User: The target is the enamine deaminase RidA from Alphaproteobacteria, possibly just one domain of it, and the binder is a 63-residue minibinder.

Target sequence: MLKLSNPNTLPAPPSNYSHIVEISEGSRMAFISGQVGVRTDGSCSSDFSEQVEQTLHNLLEALTAVDMKITDLVRLNAYITTEGDVTKFRDIRDRWALGHAAASTLVVVAALAGPAWQVEIEAVAAK

Starting binder: NREFERLKEIVREKGMEGLTPLDKRMIKSVIELTEEALEEGDAEKAAMLIRGFRRLVADVYGL

Folding the sequences together gives this model.
Amino acid sequence: MLKLSNPNTLPAPPSNYSHIVEISEGSRMAFISGQVGVRTDGSCSSDFSEQVEQTLHNLLEALTAVDMKITDLVRLNAYITTEGDVTKFRDIRDRWALGHAAASTLVVVAALAGPAWQVEIEAVAAK
Amino acid sequence: NREFERLKEIVREKGMEGLTPLDKRMIKSVIELTEEALEEGDAEKAAMLIRGFRRLVADVYGL
Repeated sequence: MLKLSNPNTLPAPPSNYSHIVEISEGSRMAFISGQVGVRTDGSCSSDFSEQVEQTLHNLLEALTAVDMKITDLVRLNAYITTEGDVTKFRDIRDRWALGHAAASTLVVVAALAGPAWQVEIEAVAAK
Repeated sequence: NREFERLKEIVREKGMEGLTPLDKRMIKSVIELTEEALEEGDAEKAAMLIRGFRRLVADVYGL
């Protein structure tokens, strides 16, 4: 069971995430490697929004493989390569999250390991 | 829940044929998760999911 909280001694989160996510004793955990917008045939769209959608699809595939759901997400760490895409990333992520406000880090980085990759998301889940 | 039933009716009326695979999956997921939360009596989780469903429907159908 996850407990999401924002103590009033911290500023309110500026977007849809929680400052703290606690897991219950005895929960099983999954650490999900960074997902990128690569399809099963190895292709990767050049469009940022399409990469985000594919990345989130791949994250859902990883969750399904371990019998977990979006509401089991503890935290997401997201890395994008273009500052101008921050708002677009947040809009897609928030629609995908269904209101579940996992802990979150979003940073703009100089590059990702693959030259075509514009977004990467790693995650932790527990249930 | 009146809003949850209304949102499901909108999806039935509009259909899902033109939606992306991710959006179709998210609609199915939010319905399933909301039904589970309601069955368990978890009103706070159900309210959160219904708000997420409302946003999803508005975004994918342009409402």

Where does the binder sit?

Advisor: It lies against target helices bearing E53 to T64, I70, T71, R95 and W96, and loops bearing K69 and L98 to H100. All structures and binding effects here are predicted by computation, with nothing measured experimentally.

Binder helix 2 makes most of the contacts. Its L22, M26 and V30 cover a largely hydrophobic patch including target L56, I70, W96 and L98, while its D23 and R25 form salt bridges with target R95 and E61, respectively. Binder helix 3 reaches target T71, R95, G99 and H100.

User: The starting design is the current lead. What does the substitution R25A do?

Advisor: R25A is predicted to bind about as well, so the current lead stays. The arginine rests against target L60, hydrogen-bonds to that residue's backbone and to target T64, and pairs with target E61. Alanine only grazes target H57 and L60. These polar bonds may repay little more than the cost of desolvating and immobilizing a long side chain.

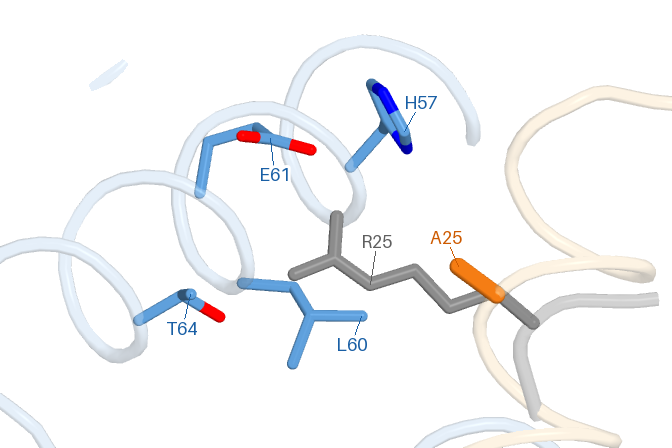
R25A beside target H57, L60, E61 and T64, with the old side chain gray, the new one orange and target residues blue. Only one of the repeated predictions is pictured each time, with dashes for its possible hydrogen bonds; the discussion ignores those that don't recur across predictions.

User: What about S29H+L33A?

Advisor: This pair is predicted to bind far better and becomes the current lead. Serine has no stable contact, whereas histidine reaches target L60, K69 and I70 and hydrogen-bonds to the I70 backbone. Alanine still touches target K69, as leucine does. Elsewhere, binder E36 gains salt bridges to target K69 and K127, binder R25 meets target H57, and binder L56 eases away from target R95.

Histidine plausibly fills unused space, and alanine may allow a closer approach, but this step cannot divide the credit.

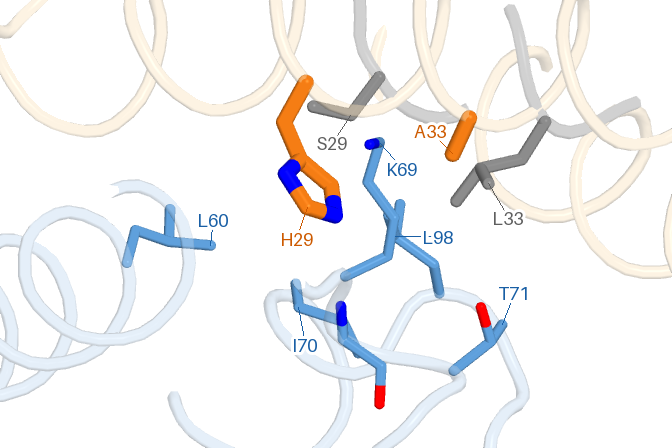
S29H+L33A with target L60, K69, I70, T71 and L98.

User: And A33W on that design?

Advisor: It is predicted to bind worse, so A33 stays. Tryptophan extends beyond target K69 to I70 and L98, and a few contacts appear elsewhere. However, binder H29 loses its contact with target K69 and its hydrogen bond to target I70. The large ring probably crowds the histidine one helical turn away.

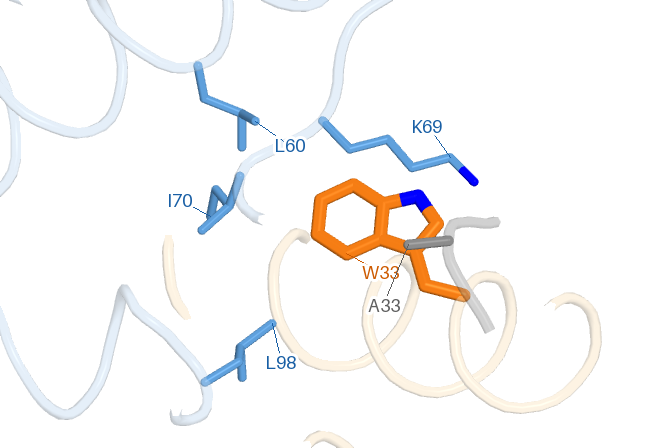
A33W with target L60, K69, I70 and L98.

User: How does A33L+F53V fare?

Advisor: This variant is predicted to bind far worse and is dropped. In the current lead, A33 touches target K69 and F53 only skims target L98. The variant cannot be placed reliably, so its contacts are unknown. Leucine might crowd binder H29, or losing phenylalanine might loosen the binder's own core.

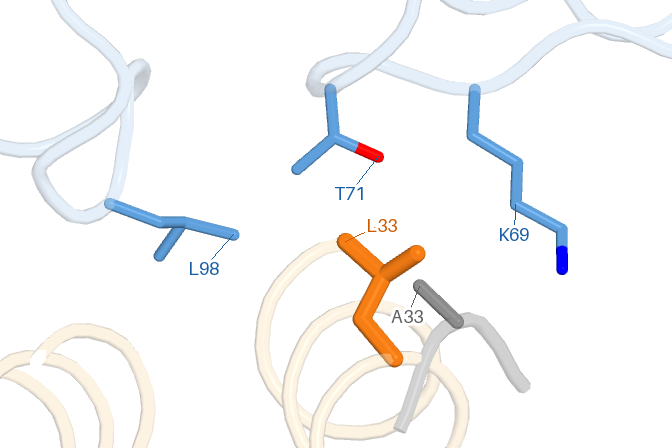
A33L with target K69, T71 and L98.

User: What happens with M26I+K45T?

Advisor: The prediction is worse binding, and neither substitution is kept. Isoleucine retains methionine's contacts with target W96 and L98, while threonine nearly loses lysine's contact with target T71. Binder L56 also returns to target R95. The shorter reach may matter, as may putting two beta-branched residues into helices, but the contacts do not settle the cause.

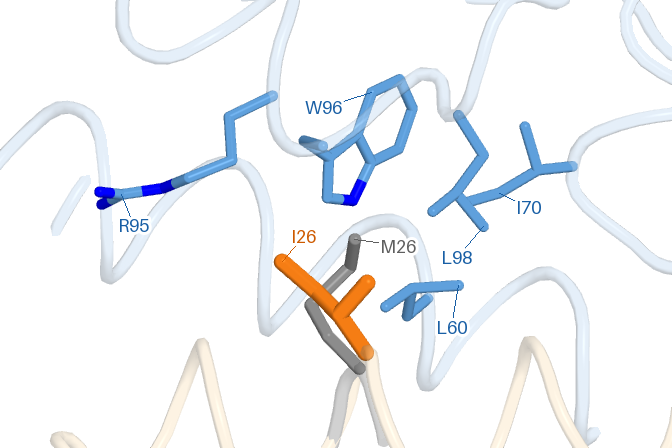
M26I with target L60, I70, R95, W96 and L98.

User: And K45Q alone?

Advisor: K45Q is predicted to bind worse, so lysine remains. Both side chains lie against target T71, and the contacts do not explain the difference.

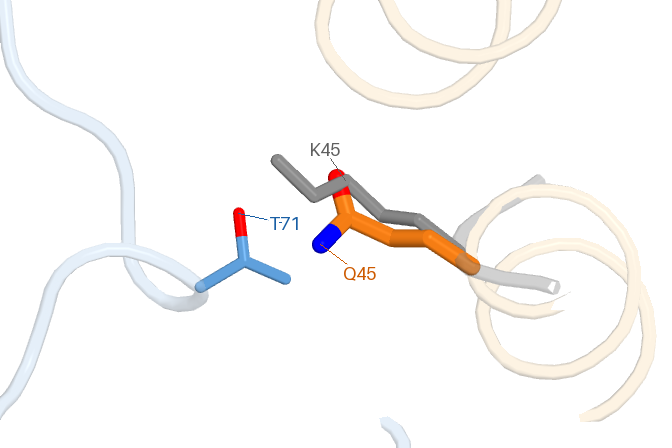
K45Q with target T71.

User: What does M26G+L56R do?

Advisor: Predicted binding is far worse, and the current lead stands. Before the change, binder M26 covers target W96 and L98, and binder L56 brushes target R95. Afterward, no dependable arrangement emerges. Glycine removes a hydrophobic side chain and tends to destabilize helices, while arginine could put a positive charge near target R95. Either might contribute.

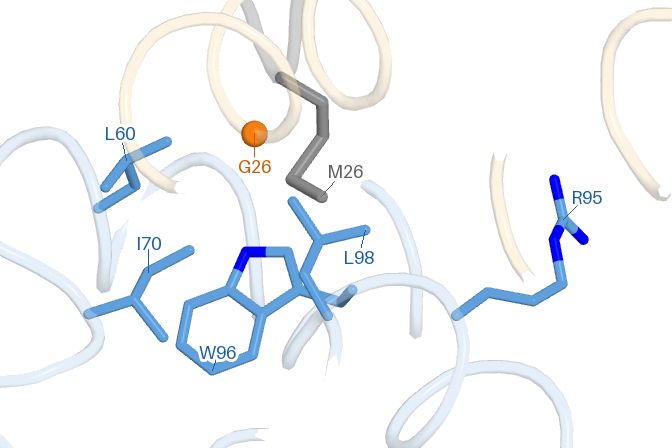
M26G with target L60, I70, R95, W96 and L98.

User: How about H29R+D59L?

Advisor: The pair is predicted to bind far worse and is set aside. It replaces the histidine fitted against target L60, K69 and I70, along with an aspartate that forms a salt bridge with target R95. The variant's placement is uncertain. Leucine cannot supply that charge pair, and arginine may suit the histidine's space poorly, but their effects are not separated.

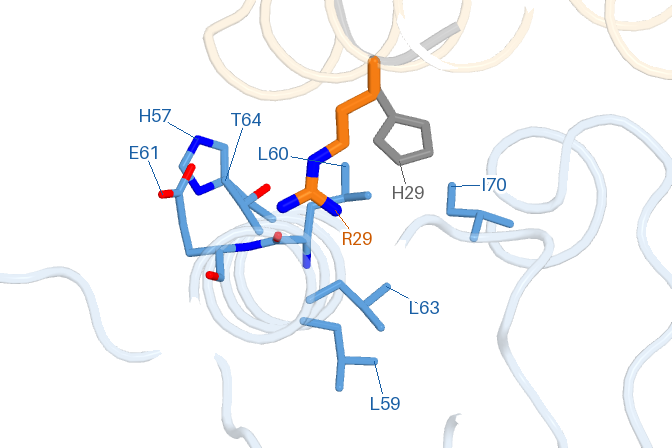
H29R, with the variant laid onto the earlier design's pose, near target H57, L60, E61, T64 and I70.

User: What comes of M48Q?

Advisor: Predicted binding is essentially unchanged, and M48 stays. Methionine lies across target G99 and H100, while glutamine keeps only G99. That suggests the contact with target H100 contributes little.

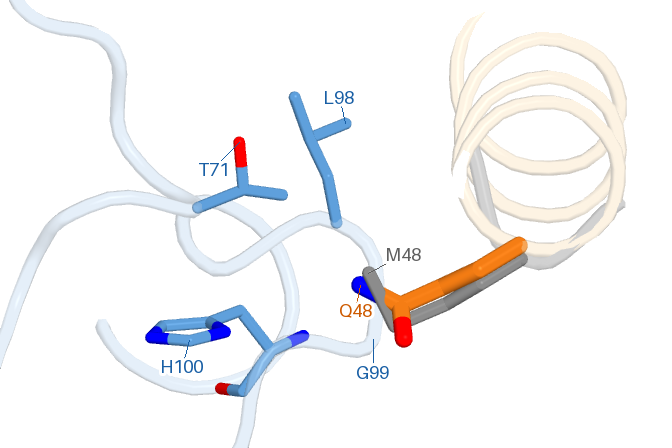
M48Q with target T71, L98, G99 and H100.

User: And M26S+L49S?

Advisor: Together they are predicted to bind far worse, so both are discarded. Binder M26 contacts target W96 and L98, and binder L49 contacts target T71 and L98. With two serines, the model finds no trustworthy complex. Small polar side chains probably cannot cover this hydrophobic surface, and they may also weaken packing between the binder's helices.

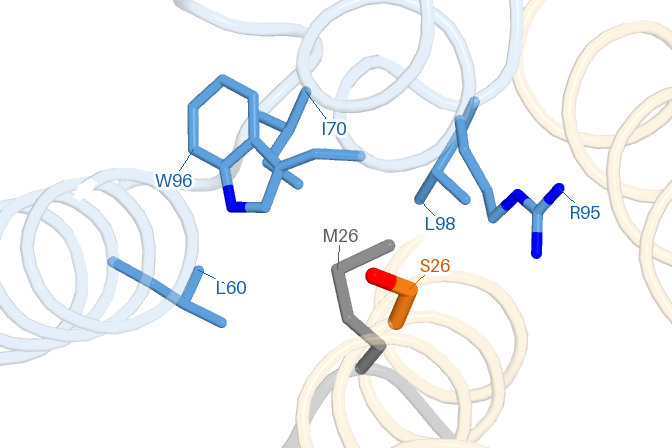
M26S with target L60, I70, R95, W96 and L98.

User: What is the effect of H29Q?

Advisor: H29Q is predicted to bind far worse, and histidine stays. Glutamine preserves the contacts with target K69 and I70, including the backbone hydrogen bond, but loses target L60. Although binder R25 gains contact with target T64, binder L22 loses target L56, binder M26 loses target L98, and binder E36 loses its bridge to target K127. The hydrogen bond alone seems insufficient, and the ring's shape may help seat the whole helix.

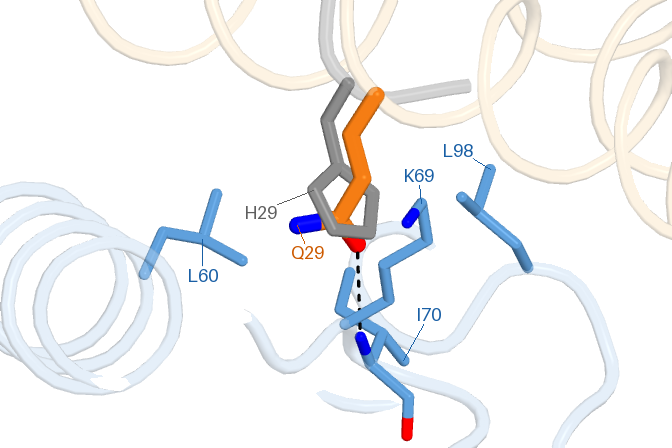
H29Q with target L60, K69, I70 and L98.

User: How does K45N compare?

Advisor: It is predicted to bind much like the current lead and is not adopted. Asparagine keeps lysine's contact with target T71, while binder E36 comes near the like-charged target D67 and binder M26 loses target L98. Since neutral asparagine is tolerated, lost charge alone is unlikely to explain the K45Q result.

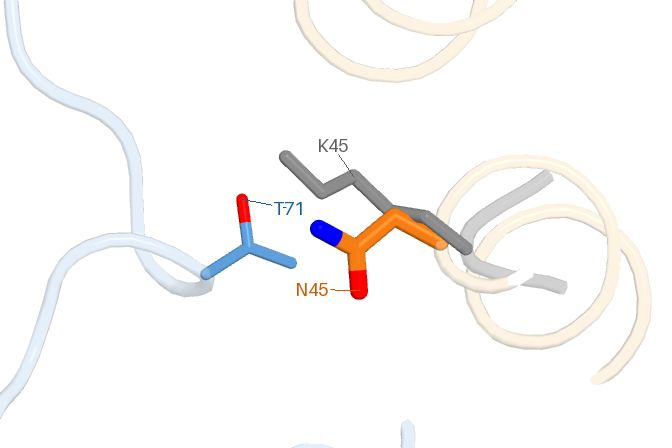
K45N with target T71.

User: What about E32Q+L49R?

Advisor: This step gives far worse predicted binding and is not carried forward. Binder E32 has only a glancing contact with target K69, whereas binder L49 sits against target T71 and L98. The variant has no reliable placement to compare. Burying arginine's charge in leucine's place is a plausible cost, though E32Q may share the responsibility.

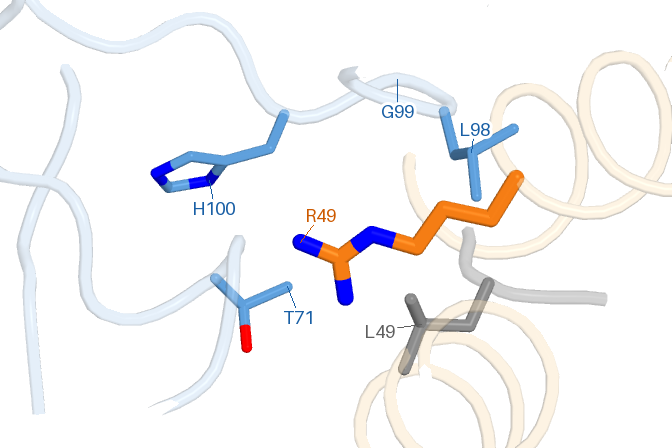
L49R with target T71, L98, G99 and H100.

User: And T20K?

Advisor: T20K is predicted to bind better, and it joins S29H+L33A in the current lead. Threonine, in a binder loop, hardly reaches target E53, but lysine forms a salt bridge with it. A long, positive side chain appears to suit this acidic spot, even though binder M26 loses contact with target L98.

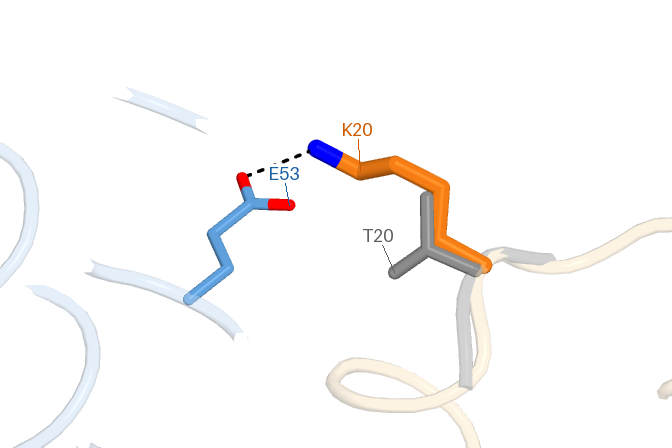
T20K with target E53.

User: What does H29E do to that design?

Advisor: The variant is predicted to bind worse, so H29 remains. Glutamate keeps the contacts with target L60, K69 and I70, including a backbone hydrogen bond to I70, and binder M26 gains target R95. These contacts do not explain the decline. One possibility is the cost of partly burying a negative charge beside hydrophobic residues.

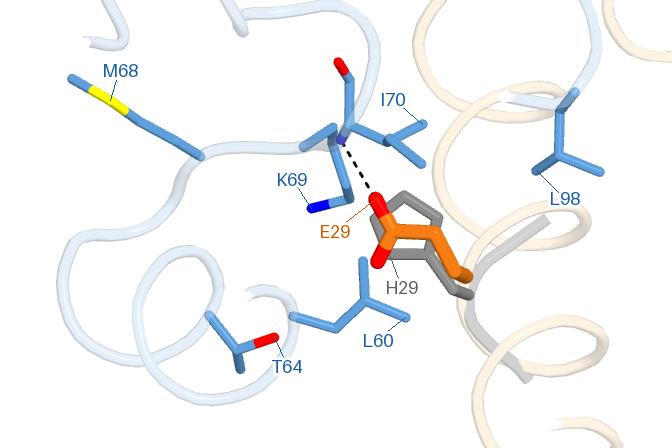
H29E with target L60, T64, M68, K69, I70 and L98.

User: How does K20T+R25S turn out?

Advisor: Far worse binding is predicted, leaving the current lead in place. Reverting to threonine removes the salt bridge with target E53. Serine hydrogen-bonds to target H57 but gives up arginine's links to target L60, E61 and T64, and binder L22 loses target W96. Undoing T20K probably explains part of the loss. R25 may matter more here than in the starting design, which tolerates alanine, but R25S is not examined alone.

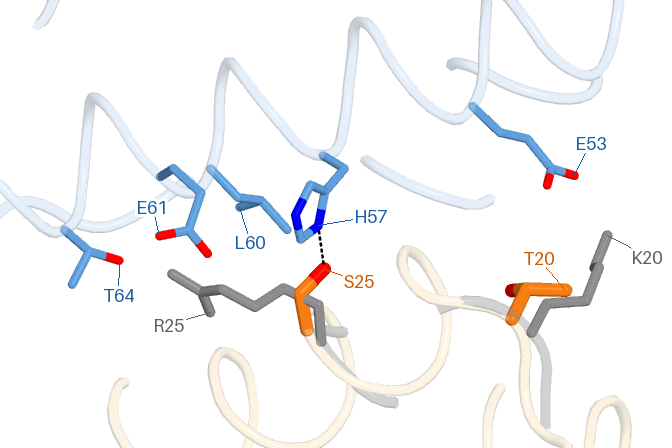
K20T+R25S with target E53, H57, L60, E61 and T64.

User: What about L22I+M48T?

Advisor: This combination is predicted to bind worse and is dropped. Leucine touches target E53, L56, H57 and W96, while isoleucine keeps only E53 and H57. Threonine retains target G99 but loses H100. Binder K20 also approaches the like-charged target R95, and binder M26 gains target I70 and L98. Because M48Q sheds the same target H100 contact without a clear penalty, L22I is a reasonable suspect, though this step does not isolate it.

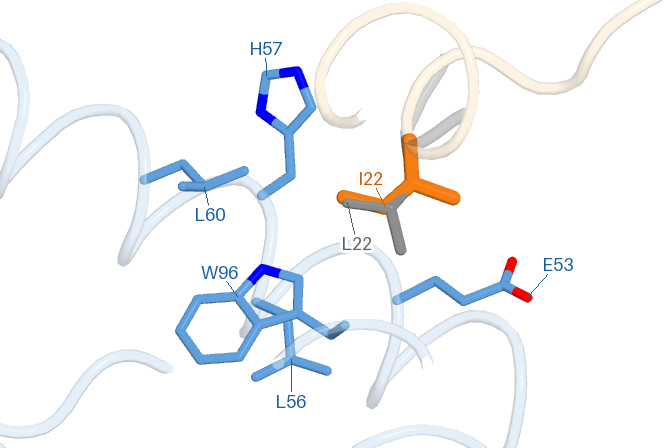
L22I with target E53, L56, H57, L60 and W96.

User: And L22G?

Advisor: With glycine, the design is predicted to bind worse, so leucine stays. Glycine holds none of leucine's contacts with target E53, L56, H57 and W96. The salt bridges from binder K20 to target E53 and from binder D23 to target R95 also disappear, as does binder R25's hydrogen bond to the target L60 backbone. Binder M26 gains target I70 and L98, evidently without compensating. Leucine may both fill a hydrophobic recess and position its polar neighbors.

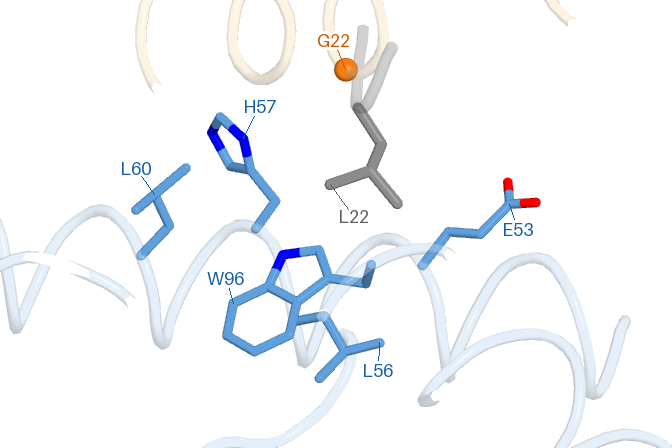
L22G with target E53, L56, H57, L60 and W96.

User: What happens with P21T?

Advisor: P21T is predicted to bind far worse, and proline is retained. Proline only brushes target H57 and threonine makes no lasting contact, so direct interactions explain little. Binder D23 loses its bridge to target R95 and binder R25 its bond to the target L60 backbone, while binder M26 gains target I70 and L98. Proline's rigid backbone may shape the start of helix 2 and so orient the residues that follow.

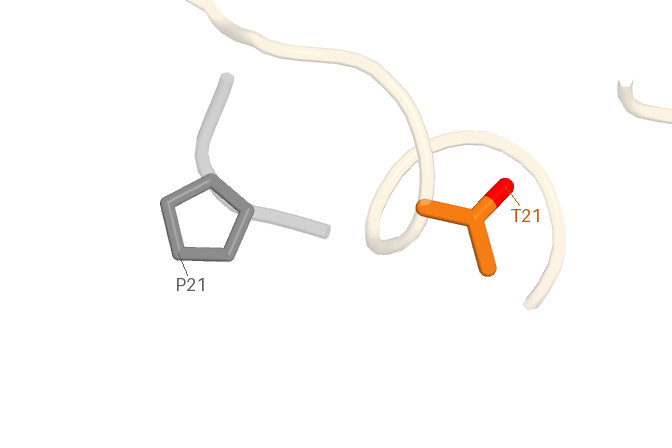
P21T, with the old binder laid onto the new pose and no target residue close enough to draw.

User: Which design comes out best overall?

Advisor: The one carrying T20K+S29H+L33A. It is predicted to bind far better than the starting design, and its interface is modelled with confidence.

Final binder: NREFERLKEIVREKGMEGLKPLDKRMIKHVIEATEEALEEGDAEKAAMLIRGFRRLVADVYGL

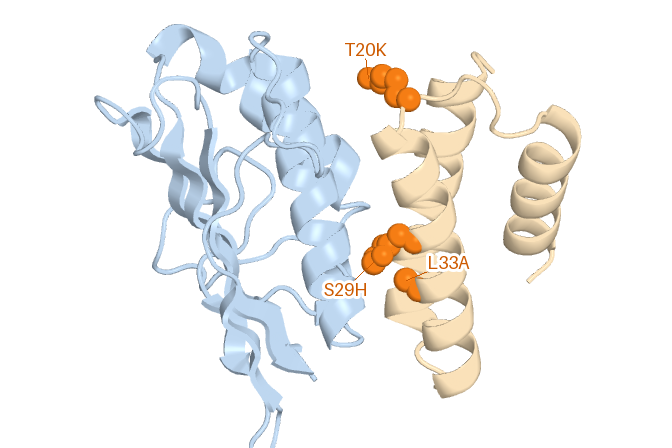
The whole final complex, with the target pale blue, the binder pale orange and side chains that differ from the start as orange spheres.

User: What does this target want from a binder?

Advisor: The predictions favor a helix that fits closely against target L60, K69 and I70. At binder position 29, histidine combines ring packing with a backbone hydrogen bond and outperforms both glutamine and glutamate. A small residue at binder position 33 appears to leave it room.

They also favor hydrophobic cover nearby: binder L22 against target L56 and W96, binder M26 against target W96, and binder V30 and L49 against target L98. Complementary charges surround this patch, pairing binder K20 with target E53, binder D23 and D59 with target R95, and binder E36 with target K69 and K127. Binder R25 pairs with target E61, though its value is less clear. Proline is preferred at binder position 21, probably for backbone shape. There is some freedom at binder position 48, which tolerates glutamine, and at 45, which tolerates asparagine but not glutamine.

The predictions argue against tryptophan at binder position 33, glycine at 22 and threonine at 21. Less directly, since the evidence comes from paired substitutions, they also discourage very small residues at 26 and polar or charged ones at 49.